The starting design was a 71-residue helical minibinder that laid its third and fourth helices against a mostly helical face of an archaeal type II toxin-antitoxin system VapC family toxin. Every structure and binding outcome described here was computed, and nothing was measured.

Target sequence: MTRRWRFRETGDAKLSLNARSYAFDAGVIFLFYAGVPSVRAFFDRVFAGRASGFVSEVNLAEFYYKTAEKKGVDVAEIQYRQVRGSPLKVVAPDEDTTREAALWKFRNRTLSLADCFAIATWRERAQILLTTDSELAKLKGVKSEYISVP

Starting design: QKESESQKELKKELKKLQKKVGKVVKDKNPNIFEAIKILKKFAYKDDDDFFKNMIKQSIYFLSQTLKIYKK

The two are predicted to dock like this:
């Protein structure tokens, strides 16, 4: 049986703040802790129960080690435990998610592997992928909200 | 040596969070319990404005999360 990759269309004219579910990449979590107001609005919807938020274990790992590099392991541990204990749903890839991420990486060499796991998490579980990666945000078939880094 | 007004406010907020954690979450959310313990050990010693802002966002994150346990 030949499995065909299915791309989601870019949504017309809808505000991302109307979505009921989000996938988060590591960059968006960084911007929350940097105090970026547009990112906080998405987190507030998840905290209030108005939307579900999903983070892959792979993207959480990226968040951890990059935070540790910039601010030290104690800060990374605090924020890792905050995410894991929050209403955000930390999800482990299964075999289908891993295959899907691998295909995204194979087809898009400039994406990091972590980006590909964020895309696969979006496709499996969420309506919109929130991302700080401009190359990811340009992809056809991925419904994303690009959040620029200031 | 002198503590800023923003540091005094952060300490006050951390004391509030610690009381909530002791009442509500110790056994049911060990990640939040441990996050507050670690934060309390070192957050007061750094004068860096970027570090202070990060701590403020961490306190906000924790306070929003803890609202789950008021239901």
């Amino acid at each position: 049986m030949t499995r065909r990759w299915r791309f989601r269309e870019t949504g017309d004219a809808k505000l991302s703040l109307n979505a009921r579910s989000y996938a988060f990449d590591a960059g968006v979590i960084f911007l929350f802790y940097a105090g970026v107001p547009s990112v906080r609005a998405f987190f507030d919807r998840v905290f209030a129960g108005r939307a579900s938020g999903f983070v892959s274990e792979v993207n959480l790992a990226e968040f951890y080690y990059k935070t540790a590099e910039k601010k030290g392991v104690d800060v990374a541990e605090i924020q890792y435990r905050q995410v894991r204990g929050s209403p955000l749903k930390v999800v482990a890839p299964d075999e289908d998610t891993t295959r899907e991420a691998a295909l995204w990486k194979f087809r898009n060499r400039t994406l990091s592997l972590a980006d590909c796991f964020a895309i696969a998490t979006w496709r499996e579980r969420a309506q919109i992928l929130l991302t700080t990666d401009s190359e990811l945000a340009k992809l056809k078939g991925v419904k994303s909200e690009y959040i620029s880094v200031p | 040596q002198k503590e800023s007004e923003s540091q005094k406010e952060l300490k006050k907020e951390l004391k509030k969070l610690q009381k909530k954690v002791g009442k509500v979450v110790k056994d049911k959310n060990p990640n939040i319990f441990e996050a507050i313990k670690i934060l309390k050990k070192f957050a007061y010693k750094d004068d860096d404005d970027f570090f202070k802002n990060m701590i403020k966002q961490s306190i906000y994150f924790l306070s929003q999360t803890l609202k789950i346990y008021k239901k």

Helix 3 of the binder ran along the target's D74 to G85 stretch, with I38 and L39 resting on target I78, and N31 and E34 on target R81. From helix 4, F61 sat among the target's F32, Y33, F43, F47, Q82, V83 and S86, while the binder's Q57 and Y60 lay nearer target R40. Each variant was compared with the working design, the best one up to that point, and swaps always refer to binder positions.

Y60W+F61R+T65I was predicted to weaken binding sharply. No reliable pose emerged, so only the old contacts offer clues. The binder's Y60 had hydrogen-bonded to target D44, and its F61 had occupied a largely aromatic pocket. Losing that hydroxyl and putting a charge in the pocket could both have been costly.

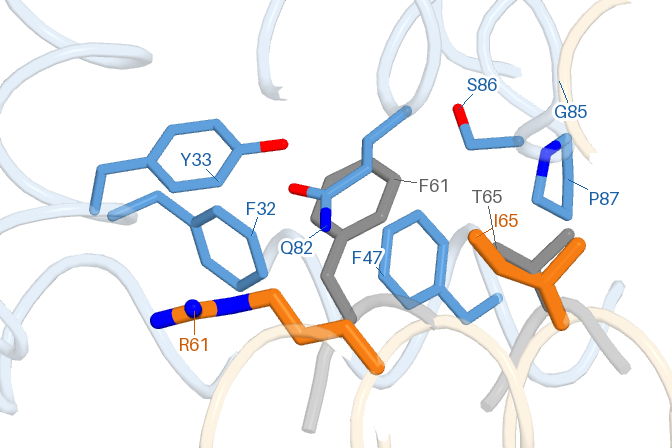
F61R and T65I near target F32, Y33, F47 and P87, with old side chains gray, new ones orange and target residues blue. Only one of the repeated predictions is pictured each time, with dashes for its possible hydrogen bonds; the text counts only contacts that most of the models share.

With N29T+Y60H+F61V, predicted binding was also far weaker, and the binder could not be placed with confidence. Its N29 had hydrogen-bonded to the backbone of target G85, which threonine might not reach. Valine is hydrophobic but short and β-branched, perhaps a poor substitute for a ring projecting from a helix.

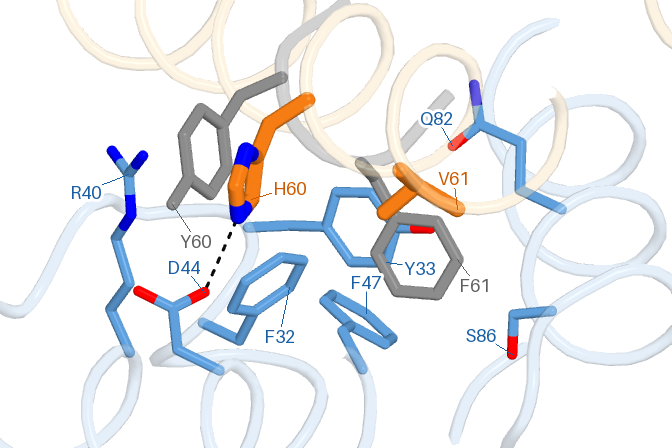
F61V and Y60H beside target F32, Y33, R40, D44 and F47.

N31D+A35I was predicted to bind more weakly, with an uncertain pose. Aspartate looks a reasonable partner for target R81, to which the binder's N31 had hydrogen-bonded. The binder's A35, however, lay just short of target I78, R81 and Q82, and isoleucine may have crowded that gap.

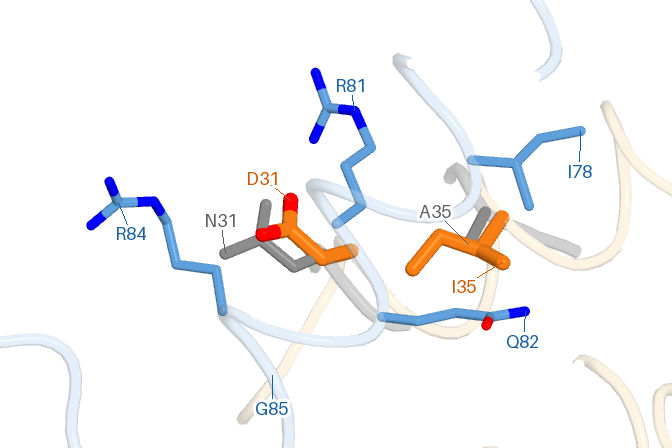
N31D and A35I near target I78, R81 and Q82, with the variant laid onto the earlier pose.

For N31D+I32T+T65N, the prediction was a large loss of binding. The binder's I32 had covered target G85, while its T65 only grazed the surface near target P87. All three swaps made this edge more polar, possibly raising the cost of shedding water, but there was no dependable complex in which to check.

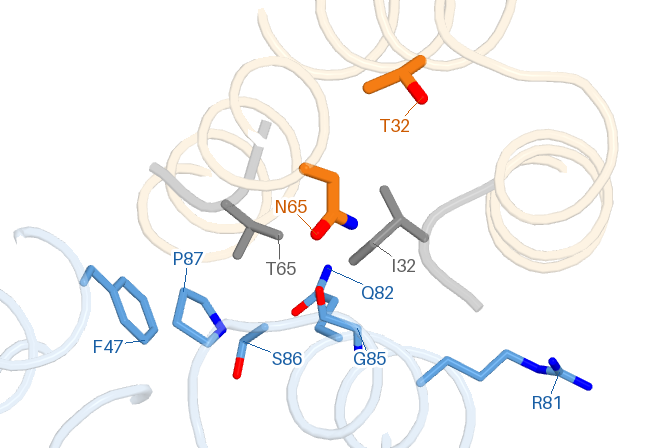
T65N and I32T near target F47, G85, S86 and P87.

F61W+T65A was predicted to weaken binding and left the placement unresolved. Tryptophan kept position 61 aromatic, but its larger ring may not have fitted between target Y33, F47 and Q82. The alanine replaced a side chain that had made little contact.

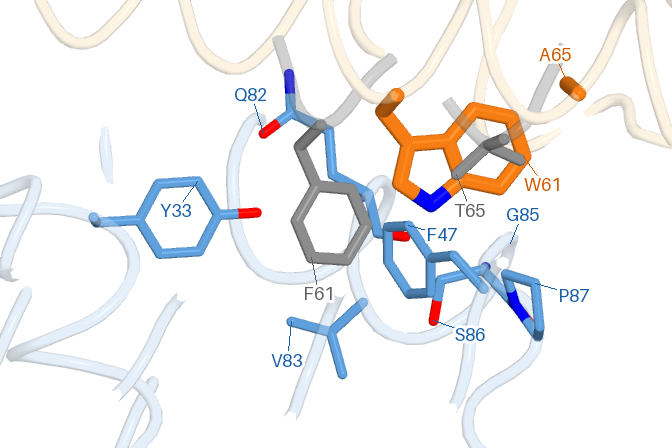
F61W and T65A with target Y33, F47, Q82 and P87.

The I32V+I68E variant was likewise expected to bind more weakly, and it had no convincing pose. Valine shortened the binder side chain over target G85, and glutamate put a charge where the binder's I68 had brushed target P87. Such modest contacts do not readily explain the loss.

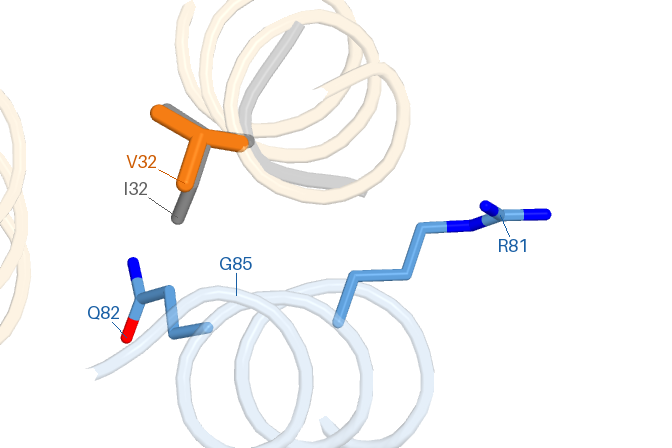
I32V beside target R81, Q82 and G85.

A35G+I68V was predicted to bind much more weakly. Neither binder residue had done more than skim the target, and no trustworthy arrangement was found for the variant. Glycine makes a helix more flexible, so the cause may have lain in the stability of the binder's helix 3.

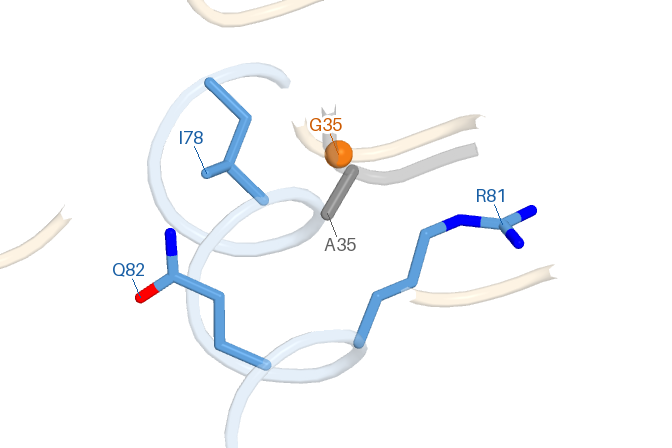
A35G facing target I78, R81 and Q82.

E34D+I38L+L39M left predicted binding essentially unchanged and was not carried forward. The binder's D34 formed a salt bridge with target R81, and its L38 and M39 both stayed on target I78. Packing was lost, though, between binder position 38 and target E77, and between binder F42 and target V75. Gain and losses may have cancelled, and the I78 patch seemed to accept more than one aliphatic shape.

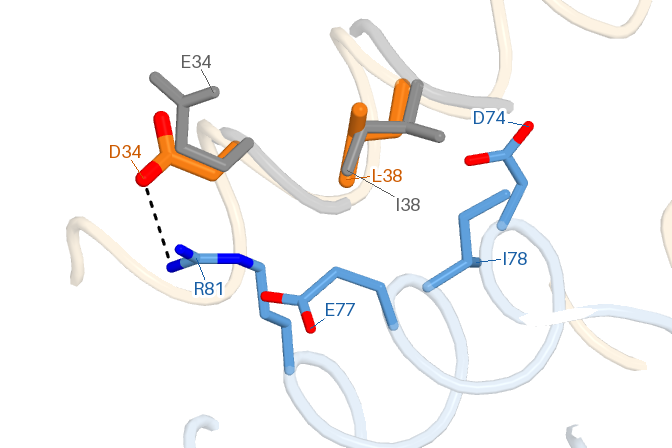
I38L and E34D along target D74, E77, I78 and R81.

Weaker binding was predicted for N29H+Q57Y, whose position on the target remained doubtful. The binder's Q57 had lain against target Y33 and G35 and hydrogen-bonded to target R40. A rigid ring may have fitted poorly there, though the same variant also put at risk the binder's N29 hydrogen bond to the target backbone.

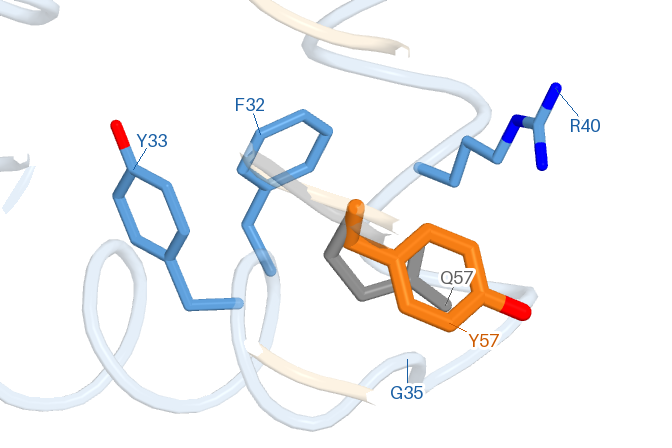
Q57Y near target F32, Y33, G35 and R40.

L39W+F42R was predicted to weaken binding severely, with no credible docking. The binder's F42 had rested on target D74 and V75, and arginine could in principle have paired with that aspartate. The bulky tryptophan, replacing a leucine already touching target I78, is a plausible source of strain.

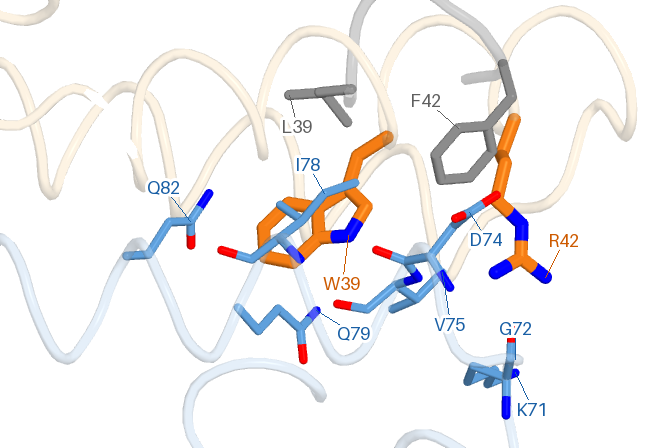
F42R and L39W near target D74, V75 and I78, with the variant laid onto the earlier pose.

E34S+L39F+L62Y brought another steep fall in predicted binding and no settled pose. Serine removed the binder's acidic side chain beside target R81, while rings replaced the leucines lying on target I78 and Q82. The two helices may have had too little room for them against the target.

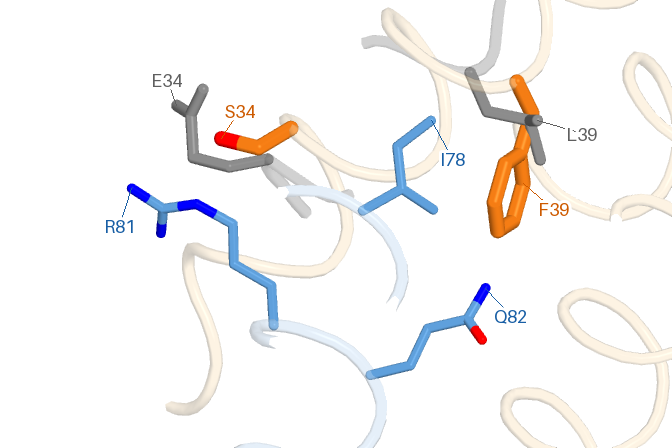
L39F and E34S near target I78, R81 and Q82, with the variant laid onto the earlier pose.

Q7I+F42K+F61L was predicted to strengthen binding and became the working design. The binder's K42 gave up packing on target V75 but formed a salt bridge with target D74. Its L61 lay on target Q82, G85 and S86, no longer touching the aromatic residues that F61 had reached, and its I7 made no steady contact.

The neighbours rearranged too. Binder Q57 left target Y33, G35 and R40 for F32, F47 and Q82, binder Y60 gained target F47, and binder F50 gained target F30. Leucine may have allowed helix 4 to seat differently, although no swap was tested alone.

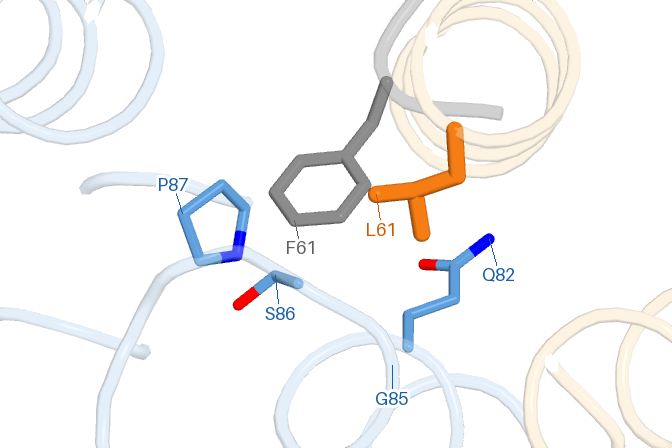
F61L against target Q82, G85, S86 and P87, with the old binder laid onto the new pose.

F50V+Q57M was predicted to bind far more tightly, and both swaps joined the working design. The binder's M57 touched the same target residues as the glutamine had, F32, F47 and Q82, but a flexible nonpolar side chain probably suited those rings better than an amide. The binder's F50 had pressed on target F30, Y33, A34 and K71, whereas V50 only grazed Y33, K71 and Q79, and binder N31 lost its packing on target R84. A gain despite less contact suggests better fit, through the methionine, relief of crowding at position 50, or both.

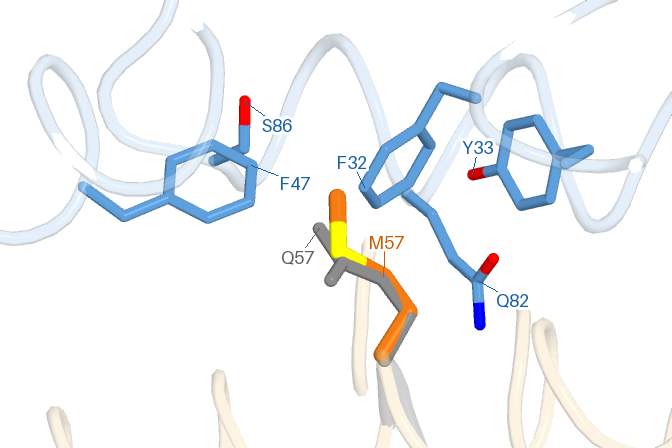
Q57M among target F32, Y33, F47 and Q82.

Q18E+A35S+M57N was predicted to weaken binding. The pose shifted, and the binder's N57 left target F32, F47 and Q82 to hydrogen-bond with R40 and the backbone of Y33. The binder's S35 bonded to target Q82 and the I78 backbone, while its E18 stayed out of the interface. These new bonds apparently did not repay the lost methionine packing, the loss of binder I38 from target D74 and E77, and the broken bond from binder N53 to the target Y33 backbone.

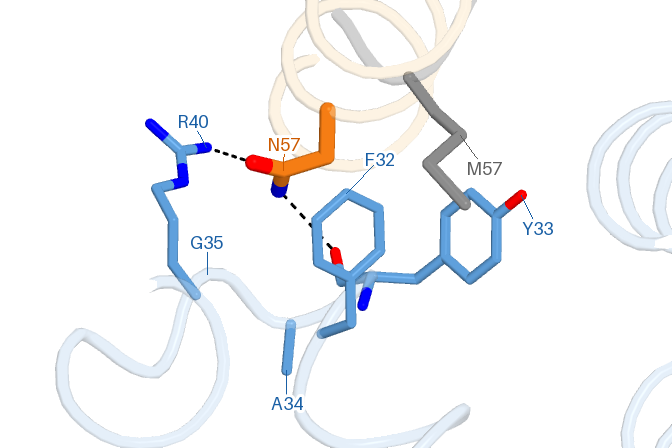
M57N near target F32, Y33 and R40, with the old binder laid onto the new pose.

A35S+K56I+M57N was predicted to bind far more weakly and could not be positioned reliably. Isoleucine removed the binder's positive K56 from beside the equally positive target R40, which might have been expected to help. Any benefit was presumably outweighed by making positions 35 and 57 polar, or by a cost of the isoleucine itself.

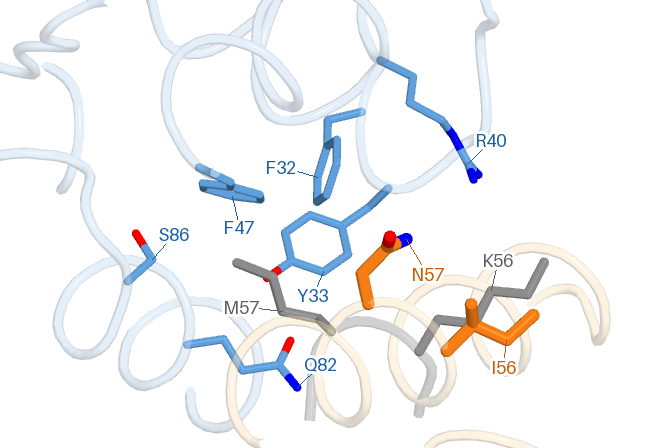
M57N and K56I near target F32, R40, F47 and Q82, with the variant laid onto the earlier pose.

For M57N+Q64N, predicted binding dropped heavily. The binder's N57 kept target F32 but no longer reached F47 or Q82, and its I38 lost target D74. Binder Q64 had only brushed target F47, a contact N64 did not retain, so position 57 is the likelier cause.

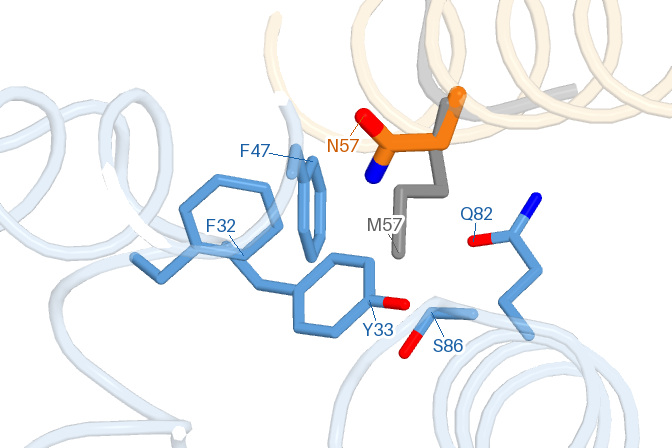
M57N with target F32, Y33, F47 and Q82.

K2L+A35S+M57N was also predicted to weaken binding greatly. Here the binder's N57 touched target F32 and hydrogen-bonded to Y33 and Q82, but again missed F47. Binder S35 lay on target I78 and R81, and L2 had no lasting contact. Binder I32 gained target Q82 and G85 as binder L61 lost G85. Once more, polar bonds seemed a poor exchange for nonpolar packing.

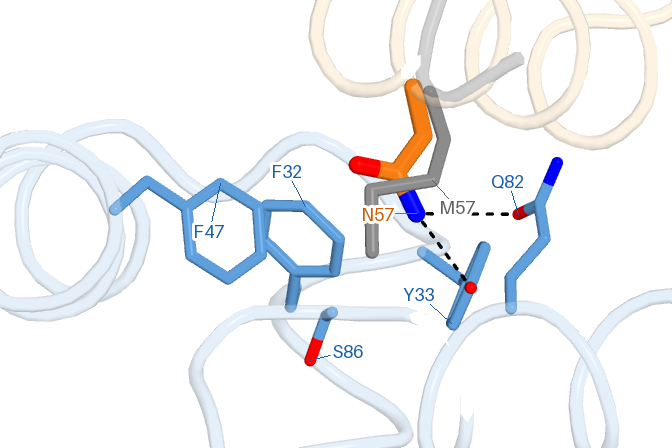
M57N beside target F32, Y33, F47 and Q82.

I38M+M54L+M57N was expected to bind more weakly. In a shifted pose, the binder's N57 turned to target Y33 and R40, and its M38 kept target E77 and I78 but lost D74. Binder M54 had spanned target Y33, V75, I78 and Q79, with a backbone hydrogen bond to Q82, whereas L54 held only V75 and Q79. The long, unbranched methionines probably bridged this surface better than their replacements.

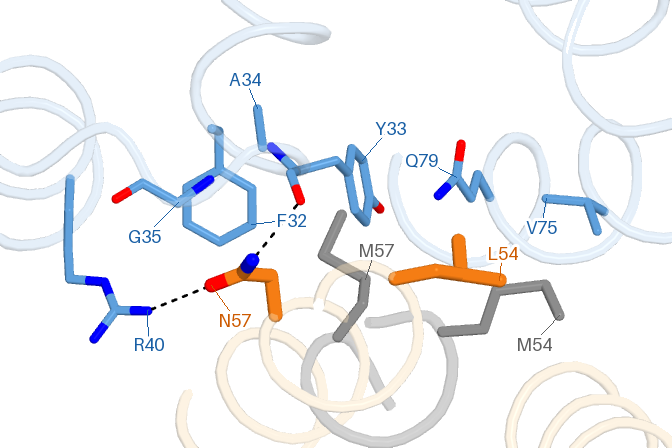
M57N and M54L near target Y33, R40, V75 and Q79, with the old binder laid onto the new pose.

I38V+V50A+Y60H was predicted to weaken binding substantially. The binder's V38 lost target E77, and its A50 barely reached target Y33. Binder Y60 had packed on target F47 and hydrogen-bonded to its backbone, but H60 only skimmed it. Each swap shortened a side chain, and together they probably left the interface underfilled.

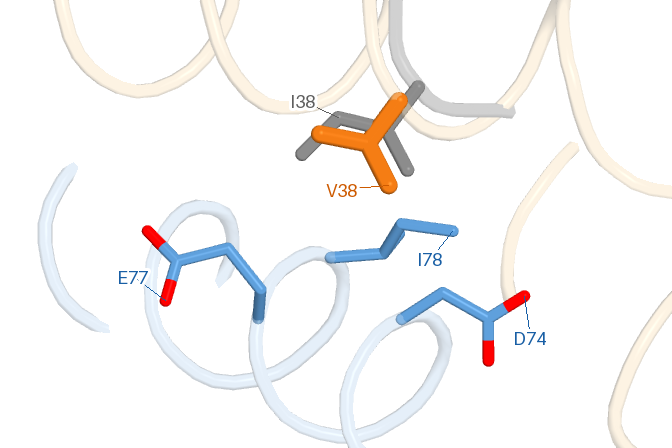
I38V against target D74, E77 and I78.

The best design overall carried Q7I+F42K+F50V+Q57M+F61L. It had a confidently modelled interface and was predicted to bind far more tightly than the start.

Final design: QKESESIKELKKELKKLQKKVGKVVKDKNPNIFEAIKILKKKAYKDDDDVFKNMIKMSIYLLSQTLKIYKK

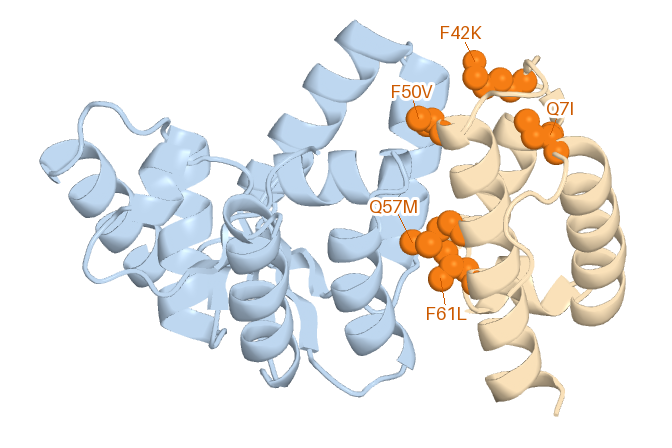
The whole final complex, with the target pale blue, the binder pale orange and side chains that differ from the start as orange spheres.

For this target, the predictions favored flexible nonpolar side chains along the binder's helix 4: methionine at 57 against target F32, F47 and Q82, methionine at 54 across target Y33, V75, I78 and Q79, and leucine at 61 over target Q82, G85 and S86. Tyrosine at 60 supplied both packing and a hydrogen bond at target F47, and a modest valine served at 50. On helix 3, they favored alanine at 35 and medium-sized aliphatic residues at 38 and 39 around target I78. Polar groups belonged around this core, with binder N29 and N53 bonding to the target backbone, N31 and E34 meeting target R81, and S58 bonding to target Q82. Lysine suited binder position 42, although in the final model it lay on target V75 without the earlier salt bridge.

The predictions disfavored variants with asparagine at 57, rings at 39, histidine at 60, or arginine, valine or tryptophan at 61, as well as those that replaced the alanine at 35. Because swaps always came in groups, these preferences are inferences, and the most consistent was that new hydrogen bonds did not make up for lost nonpolar packing at the centre of the site.